The target is a PsbP C-terminal domain-containing protein from Flavobacteriales, and the sequence here may be just one domain of it. The site combines a helix, neighboring strands and a short loop, with both hydrophobic and acidic side chains on display.

Target sequence: MKIKLTTLLLLFISTTLCAQEDWQTFEKDNYSINFPADWVYSDYKPKPTVAFMLYSPEASQKEDLYRESINLTIEELSSADYTLDQYTELVLDQVKKKIPAAKMITALPVSIGDIDAANIVWSADFGNGTVLQFNQLFAIKDRIAYVLTFTSTEAEYNEYIEDVTKTLNSFKFTK

The binder is a nanobody of 113 residues, numbered straight along its chain rather than by an antibody scheme.

Starting sequence: DVQLVESGGGLVQPGGSLRLSCAASESISGISYLAWYRQGPGEQRELVAVILRSGYITYADSVKGRFTISRDNAKNMVYLLMSNLRPEDTAVYYCNRGASRPWGQGTQVTVSS

Each step makes one substitution in the incumbent, the best design so far, and is compared with it. All the structures and outcomes are computed predictions, judged at the interface, and none is a measurement.

## Step 1: R97->F

The binder's R97, in CDR3, forms a salt bridge with D85 on the target helix. Would R97->F count as affinity maturation? No, predicted affinity erodes sharply.

Phenylalanine only grazes target L108 and P109, and the whole pose shifts. Binder S32, L52 and T58 lose their packing against target E89, A107 and T106, respectively. Trading a charge pair for a bulky, neutral ring probably unsettles the entire fit.

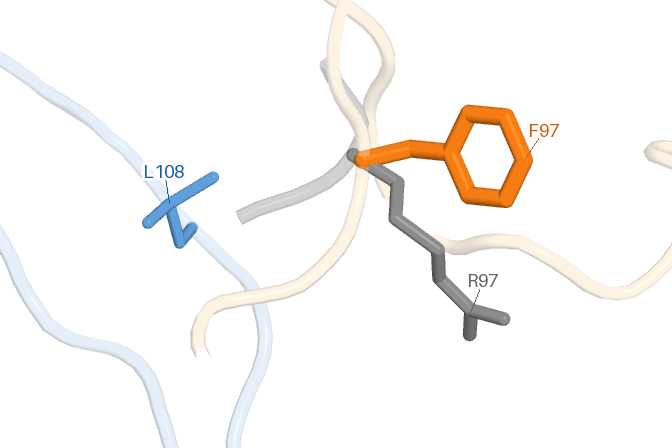
R97->F near target L108, with the old binder laid onto the new pose, the old side chain in gray, the new one in orange and the target in blue. Only one of the repeated predictions is pictured each time, with dashes for its possible hydrogen bonds; the discussion ignores those that don't recur across predictions.

## Step 2: Y56->F

In CDR2, Y56 rests against target M104. Does Y56->F cost us anything? No, it gains predicted binding.

F56 keeps M104 and also lies along the target strand at I105, T106 and A107. Without a hydroxyl that needs water or a hydrogen-bond partner, the ring can probably settle closer to this surface. The variant becomes the incumbent.

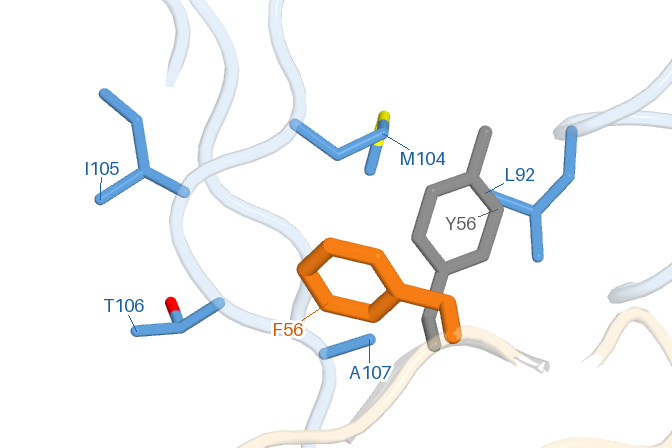
Y56->F with target L92, M104, I105, T106 and A107.

## Step 3: S100->R

S100 in CDR3 sits against target D116 and hydrogen-bonds to it, partly through the backbone. Is it true that S100->R would impair recognition? True, modelled recognition suffers.

Arginine makes a salt bridge with D116 and reaches target D114, hydrogen-bonding to its backbone. But the backbone bond to D116 disappears, while binder L47 leaves target L108 and binder A99 leaves target V110. The new charge pair seems not to pay for that disruption.

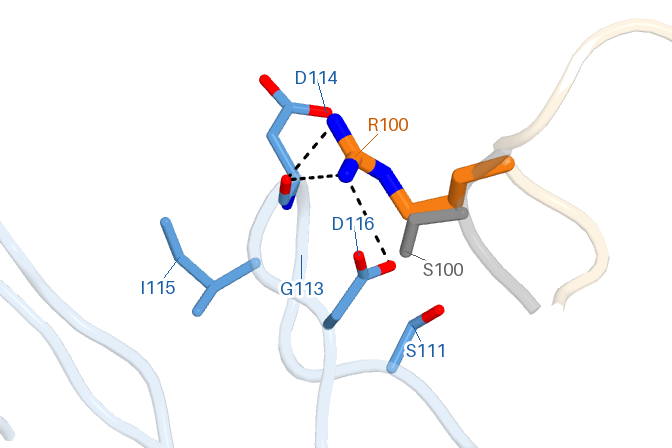
S100->R with target S111, D114, I115 and D116.

## Step 4: V50->L

V50 in CDR2 nestles against target P109. Gain, loss or no change from V50->L? A large predicted loss.

The variant has no reliable pose, so there are no new contacts to interpret. One plausible reading is that this spot has no room for a side chain larger than valine.

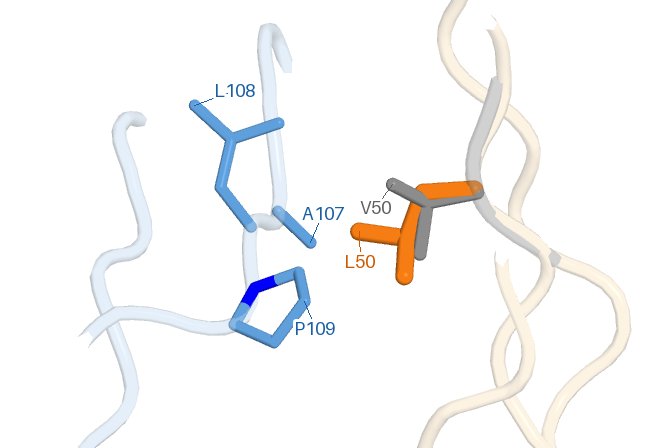
V50->L, laid onto the earlier design's pose, with target A107, L108 and P109.

## Step 5: R97->Y

The incumbent still has R97 paired with target D85. Is the R97->Y variant a stronger binder? No, it is predicted to be weaker.

Tyrosine finds no lasting contact with the target. Nearby, binder S100 gains a hydrogen bond to the backbone of target D114 but stops leaning on D116. A hydroxyl is apparently a poor stand-in for a positive charge.

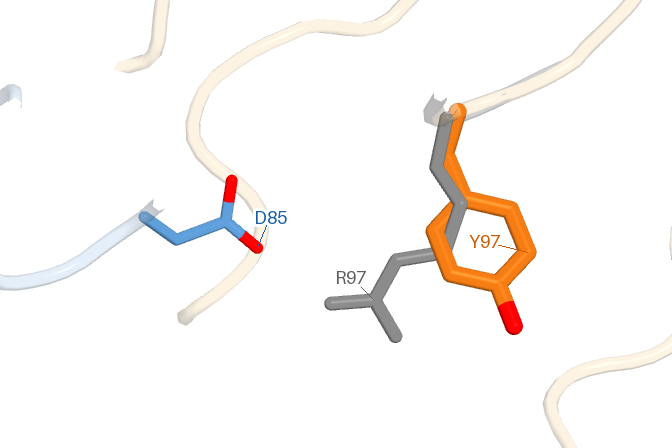
R97->Y with target D85.

## Step 6: Y33->F

Y33 in CDR1 sits among target T88, A107, L108, P109 and A118. Would Y33->F mature affinity? Yes, computed affinity improves.

F33 touches the same residues, and its neighbor S32 picks up contact with target T88. The patch is mostly nonpolar, so the likely benefit is no longer having to bury a hydroxyl there. This becomes the incumbent, carrying both F33 and F56.

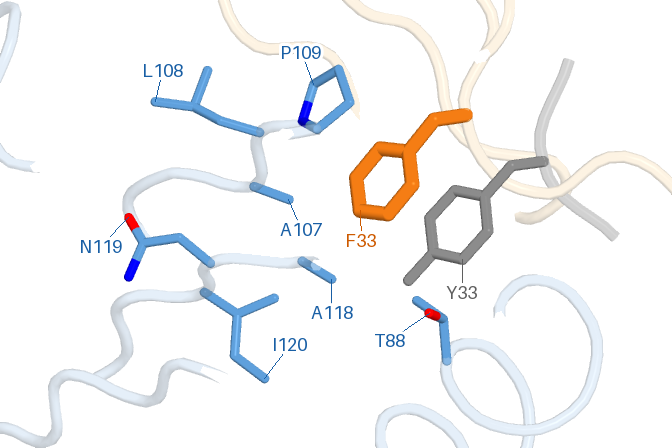
Y33->F with target T88, A107, L108, P109 and A118.

## Step 7: S29->A

S29 in CDR1 has no consistent contact with the target. Is there a price for S29->A? No, predicted binding holds.

Alanine stays out of the interface too, which probably explains the indifference. A tie does not replace the incumbent, so S29 stays.

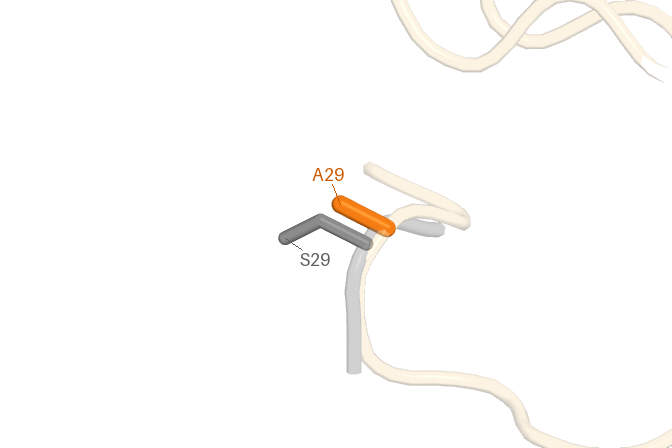
S29->A, with no target residue close enough to be drawn.

## Step 8: T58->V

T58 in CDR2 touches target T106 and L108 and hydrogen-bonds to the backbone of A107. Would T58->V impair recognition? No, modelled recognition stays steady.

Valine has nearly the same shape and keeps the packing, but gives up the hydrogen bond. Elsewhere, binder A99 gains a backbone hydrogen bond with target D116, and binder L52 slips off target L92. Shape may matter more than the hydroxyl here, or the changes may cancel.

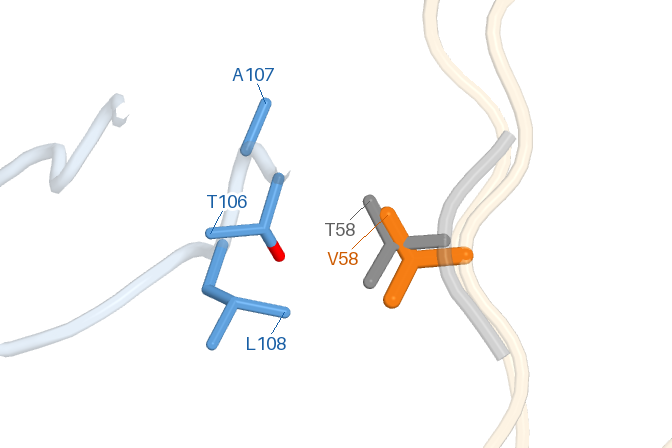
T58->V with target T106, A107 and L108.

## Step 9: L52->F

L52 in CDR2 spans L92 on the target helix and A107 on the strand. Does L52->F bring a gain, a loss or no change? A heavy loss, by prediction.

F52 still reaches both residues, but CDR1 suffers. S32 loses its backbone hydrogen bond to target D85 and its contact with T88, and F33 comes away from target A107. The larger ring probably crowds its neighbors out of position.

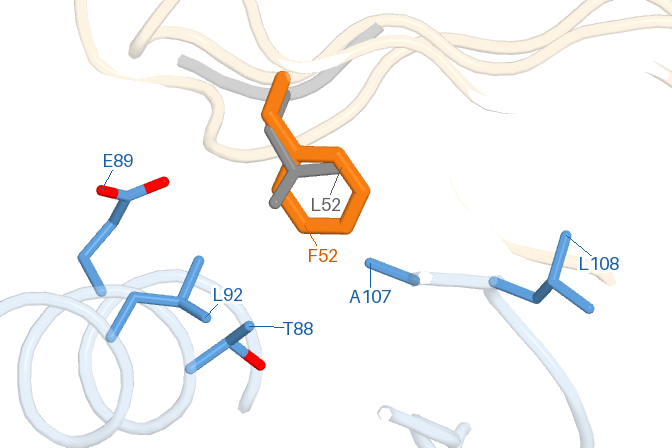
L52->F with target T88, E89, L92, A107 and L108.

## Step 10: R53->H

R53 in CDR2 lies against target E89, though without a salt bridge. Does R53->H make a stronger binder? No, it is expected to bind about as well.

Histidine only brushes E89. Since that hardly matters, this contact probably contributes little.

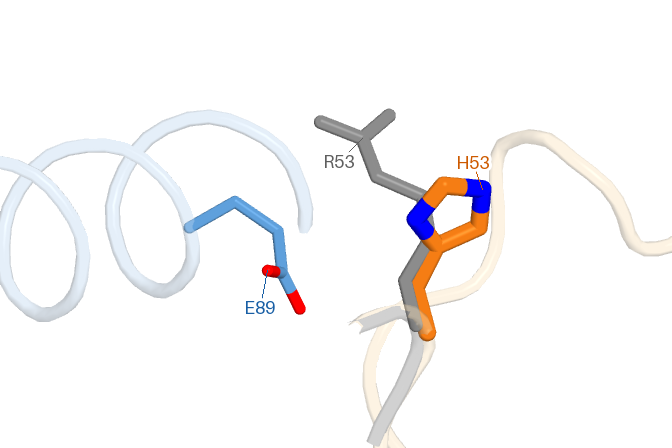
R53->H with target E89.

## Step 11: I31->Y

I31 in CDR1 makes only glancing contact with target D85. Is I31->Y an affinity-maturing change? No, predicted affinity stays flat.

Tyrosine engages D85 no more closely, suggesting that the extra bulk goes unused. As in step 8, binder A99 gains a backbone bond with target D116, while binder L52 loses target L92.

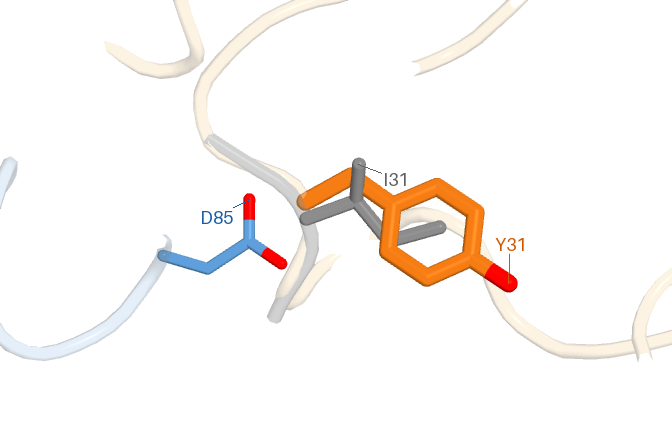
I31->Y with target D85.

## Step 12: S100->M

In the current incumbent, S100 touches target D116 and holds it by a backbone hydrogen bond. Does S100->M cost any binding? No, the prediction is about level.

Methionine keeps that bond and spreads across target S111, D114, I115 and D116, although binder A99 loses target V110. So a long side chain can fit. Arginine's trouble in step 3 more likely involved the lost backbone bond or the lost L47 contact.

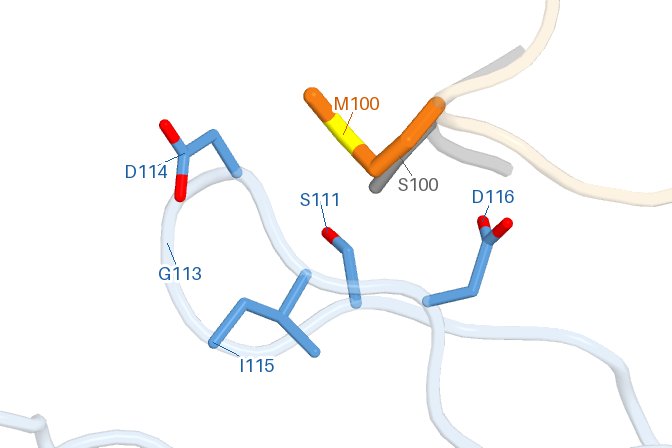
S100->M with target S111, D114, I115 and D116.

## Step 13: R53->M

Binder R53 still leans on target E89. True or false: R53->M would impair recognition? False, computed recognition is much the same.

Methionine preserves the contact with no charge at all. Together with histidine, it suggests that an acidic neighbor does not automatically make a positive charge useful.

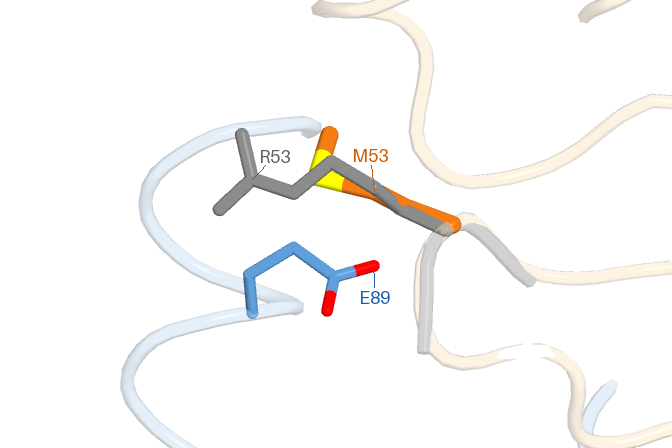
R53->M with target E89.

## Step 14: S32->N

S32 in CDR1 touches target D85, T88 and E89, with a backbone hydrogen bond to D85 and a further hydrogen bond to E89. Gain, loss or no change from S32->N? No real change is predicted.

Asparagine keeps the D85 interactions but lets go of T88 and E89, and binder L52 loses target L92. The backbone bond may be the part that counts, since it survives here and vanishes in step 9.

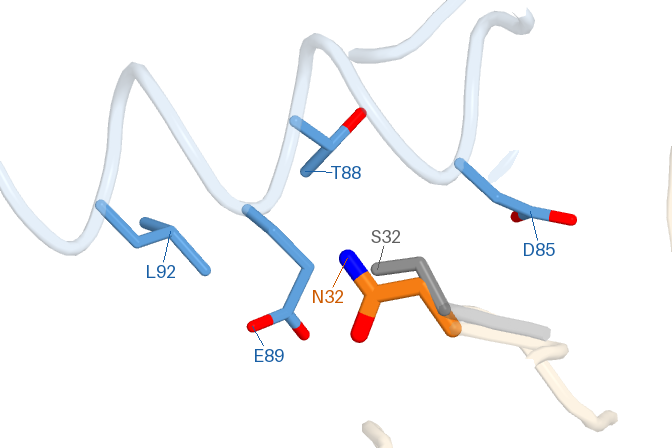
S32->N with target D85, T88, E89 and L92.

## Step 15: V50->I

Binder V50 remains seated against target P109. Is the V50->I variant a stronger binder? No, it is predicted to be far weaker.

Isoleucine touches both P109 and L108, but binder T58 loses its own contact with L108. That exchange alone hardly explains so large a drop. Still, leucine and isoleucine each add just one carbon and both fare badly, which points to a tight size limit.

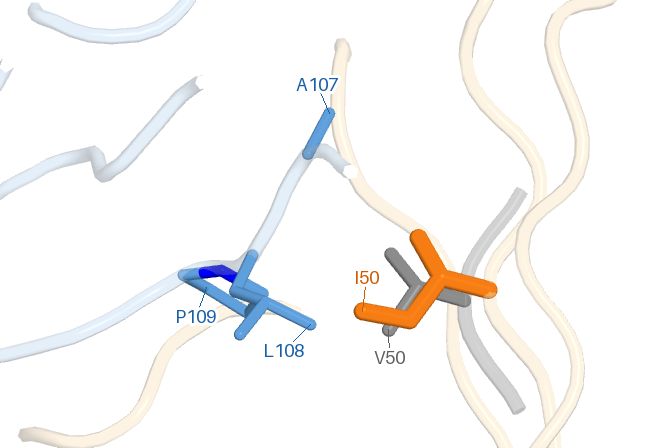
V50->I with target A107, L108 and P109.

## Step 16: R97->I

Binder R97 continues to supply the salt bridge to target D85. Would R97->I mature affinity? No, modelled affinity declines.

Isoleucine makes no stable contact with the target, and binder L52 loses target L92. Dropping the bridge appears costly even when no aromatic ring is introduced.

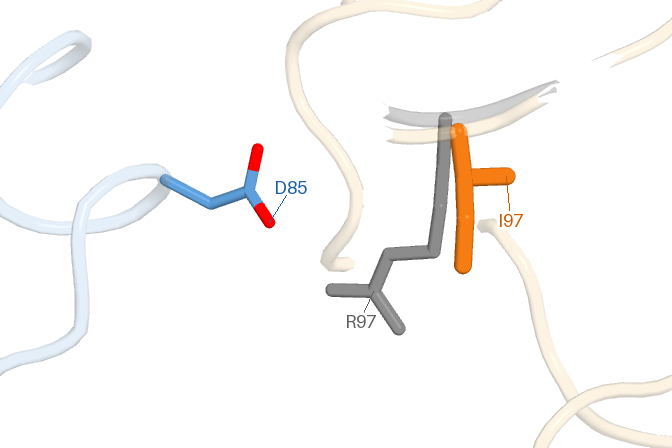
R97->I with target D85.

## Step 17: R97->E

This substitution reverses the charge that binder R97 presents to target D85. Does R97->E cost us anything? Yes, predicted binding falls.

Glutamate puts a negative charge close to D85, while binder S32 loses target T88 and binder L52 loses target L92. Repulsion may contribute, but neutral replacements also lose ground, so the missing salt bridge is the likeliest common cause.

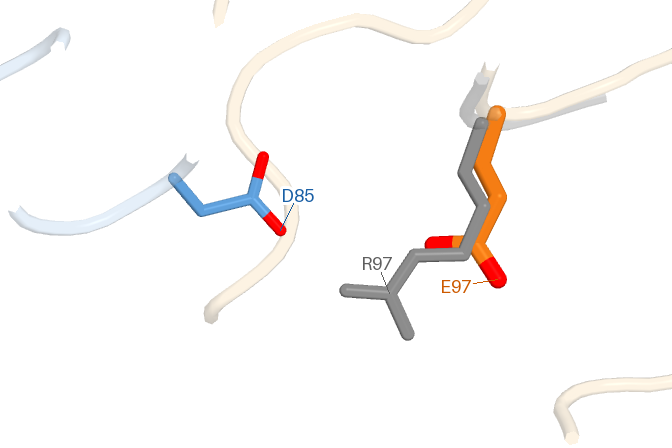
R97->E with target D85.

## What the target wants

The best design overall carries Y33->F and Y56->F. It is predicted to bind far better than the start, with a confidently modelled interface.

Final sequence: DVQLVESGGGLVQPGGSLRLSCAASESISGISFLAWYRQGPGEQRELVAVILRSGFITYADSVKGRFTISRDNAKNMVYLLMSNLRPEDTAVYYCNRGASRPWGQGTQVTVSS

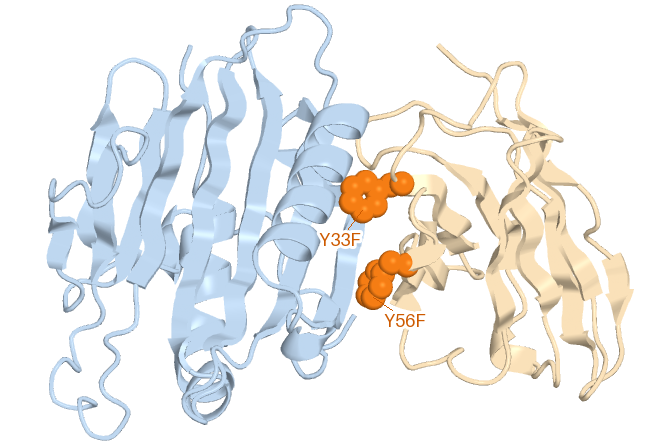
The final complex, with the target in pale blue, the binder in pale orange and the substituted side chains, F33 and F56, as orange spheres.

The predictions favor a snug, nonpolar core over the target strand from M104 to P109. Phenylalanine suits binder positions 33 and 56 better than tyrosine does. Beside them, valine at 50 and leucine at 52 seem to be the right size, while position 58 accepts threonine or valine and framework L47 rests on target L108.

Around that core, the models favor arginine at binder position 97 to pair with target D85. The backbone hydrogen bonds from binder 32 to target D85 and from binder 100 to target D116 also look worth preserving. R101 forms a salt bridge with D116, though no step tests it. Binder positions 29, 31, 32 and 53 tolerate the substitutions tried, as 100 does methionine, without predicted gain.

The changes to avoid, on these predictions, are extra bulk at binder positions 50 and 52, a neutral or acidic residue at 97, and arginine at 100.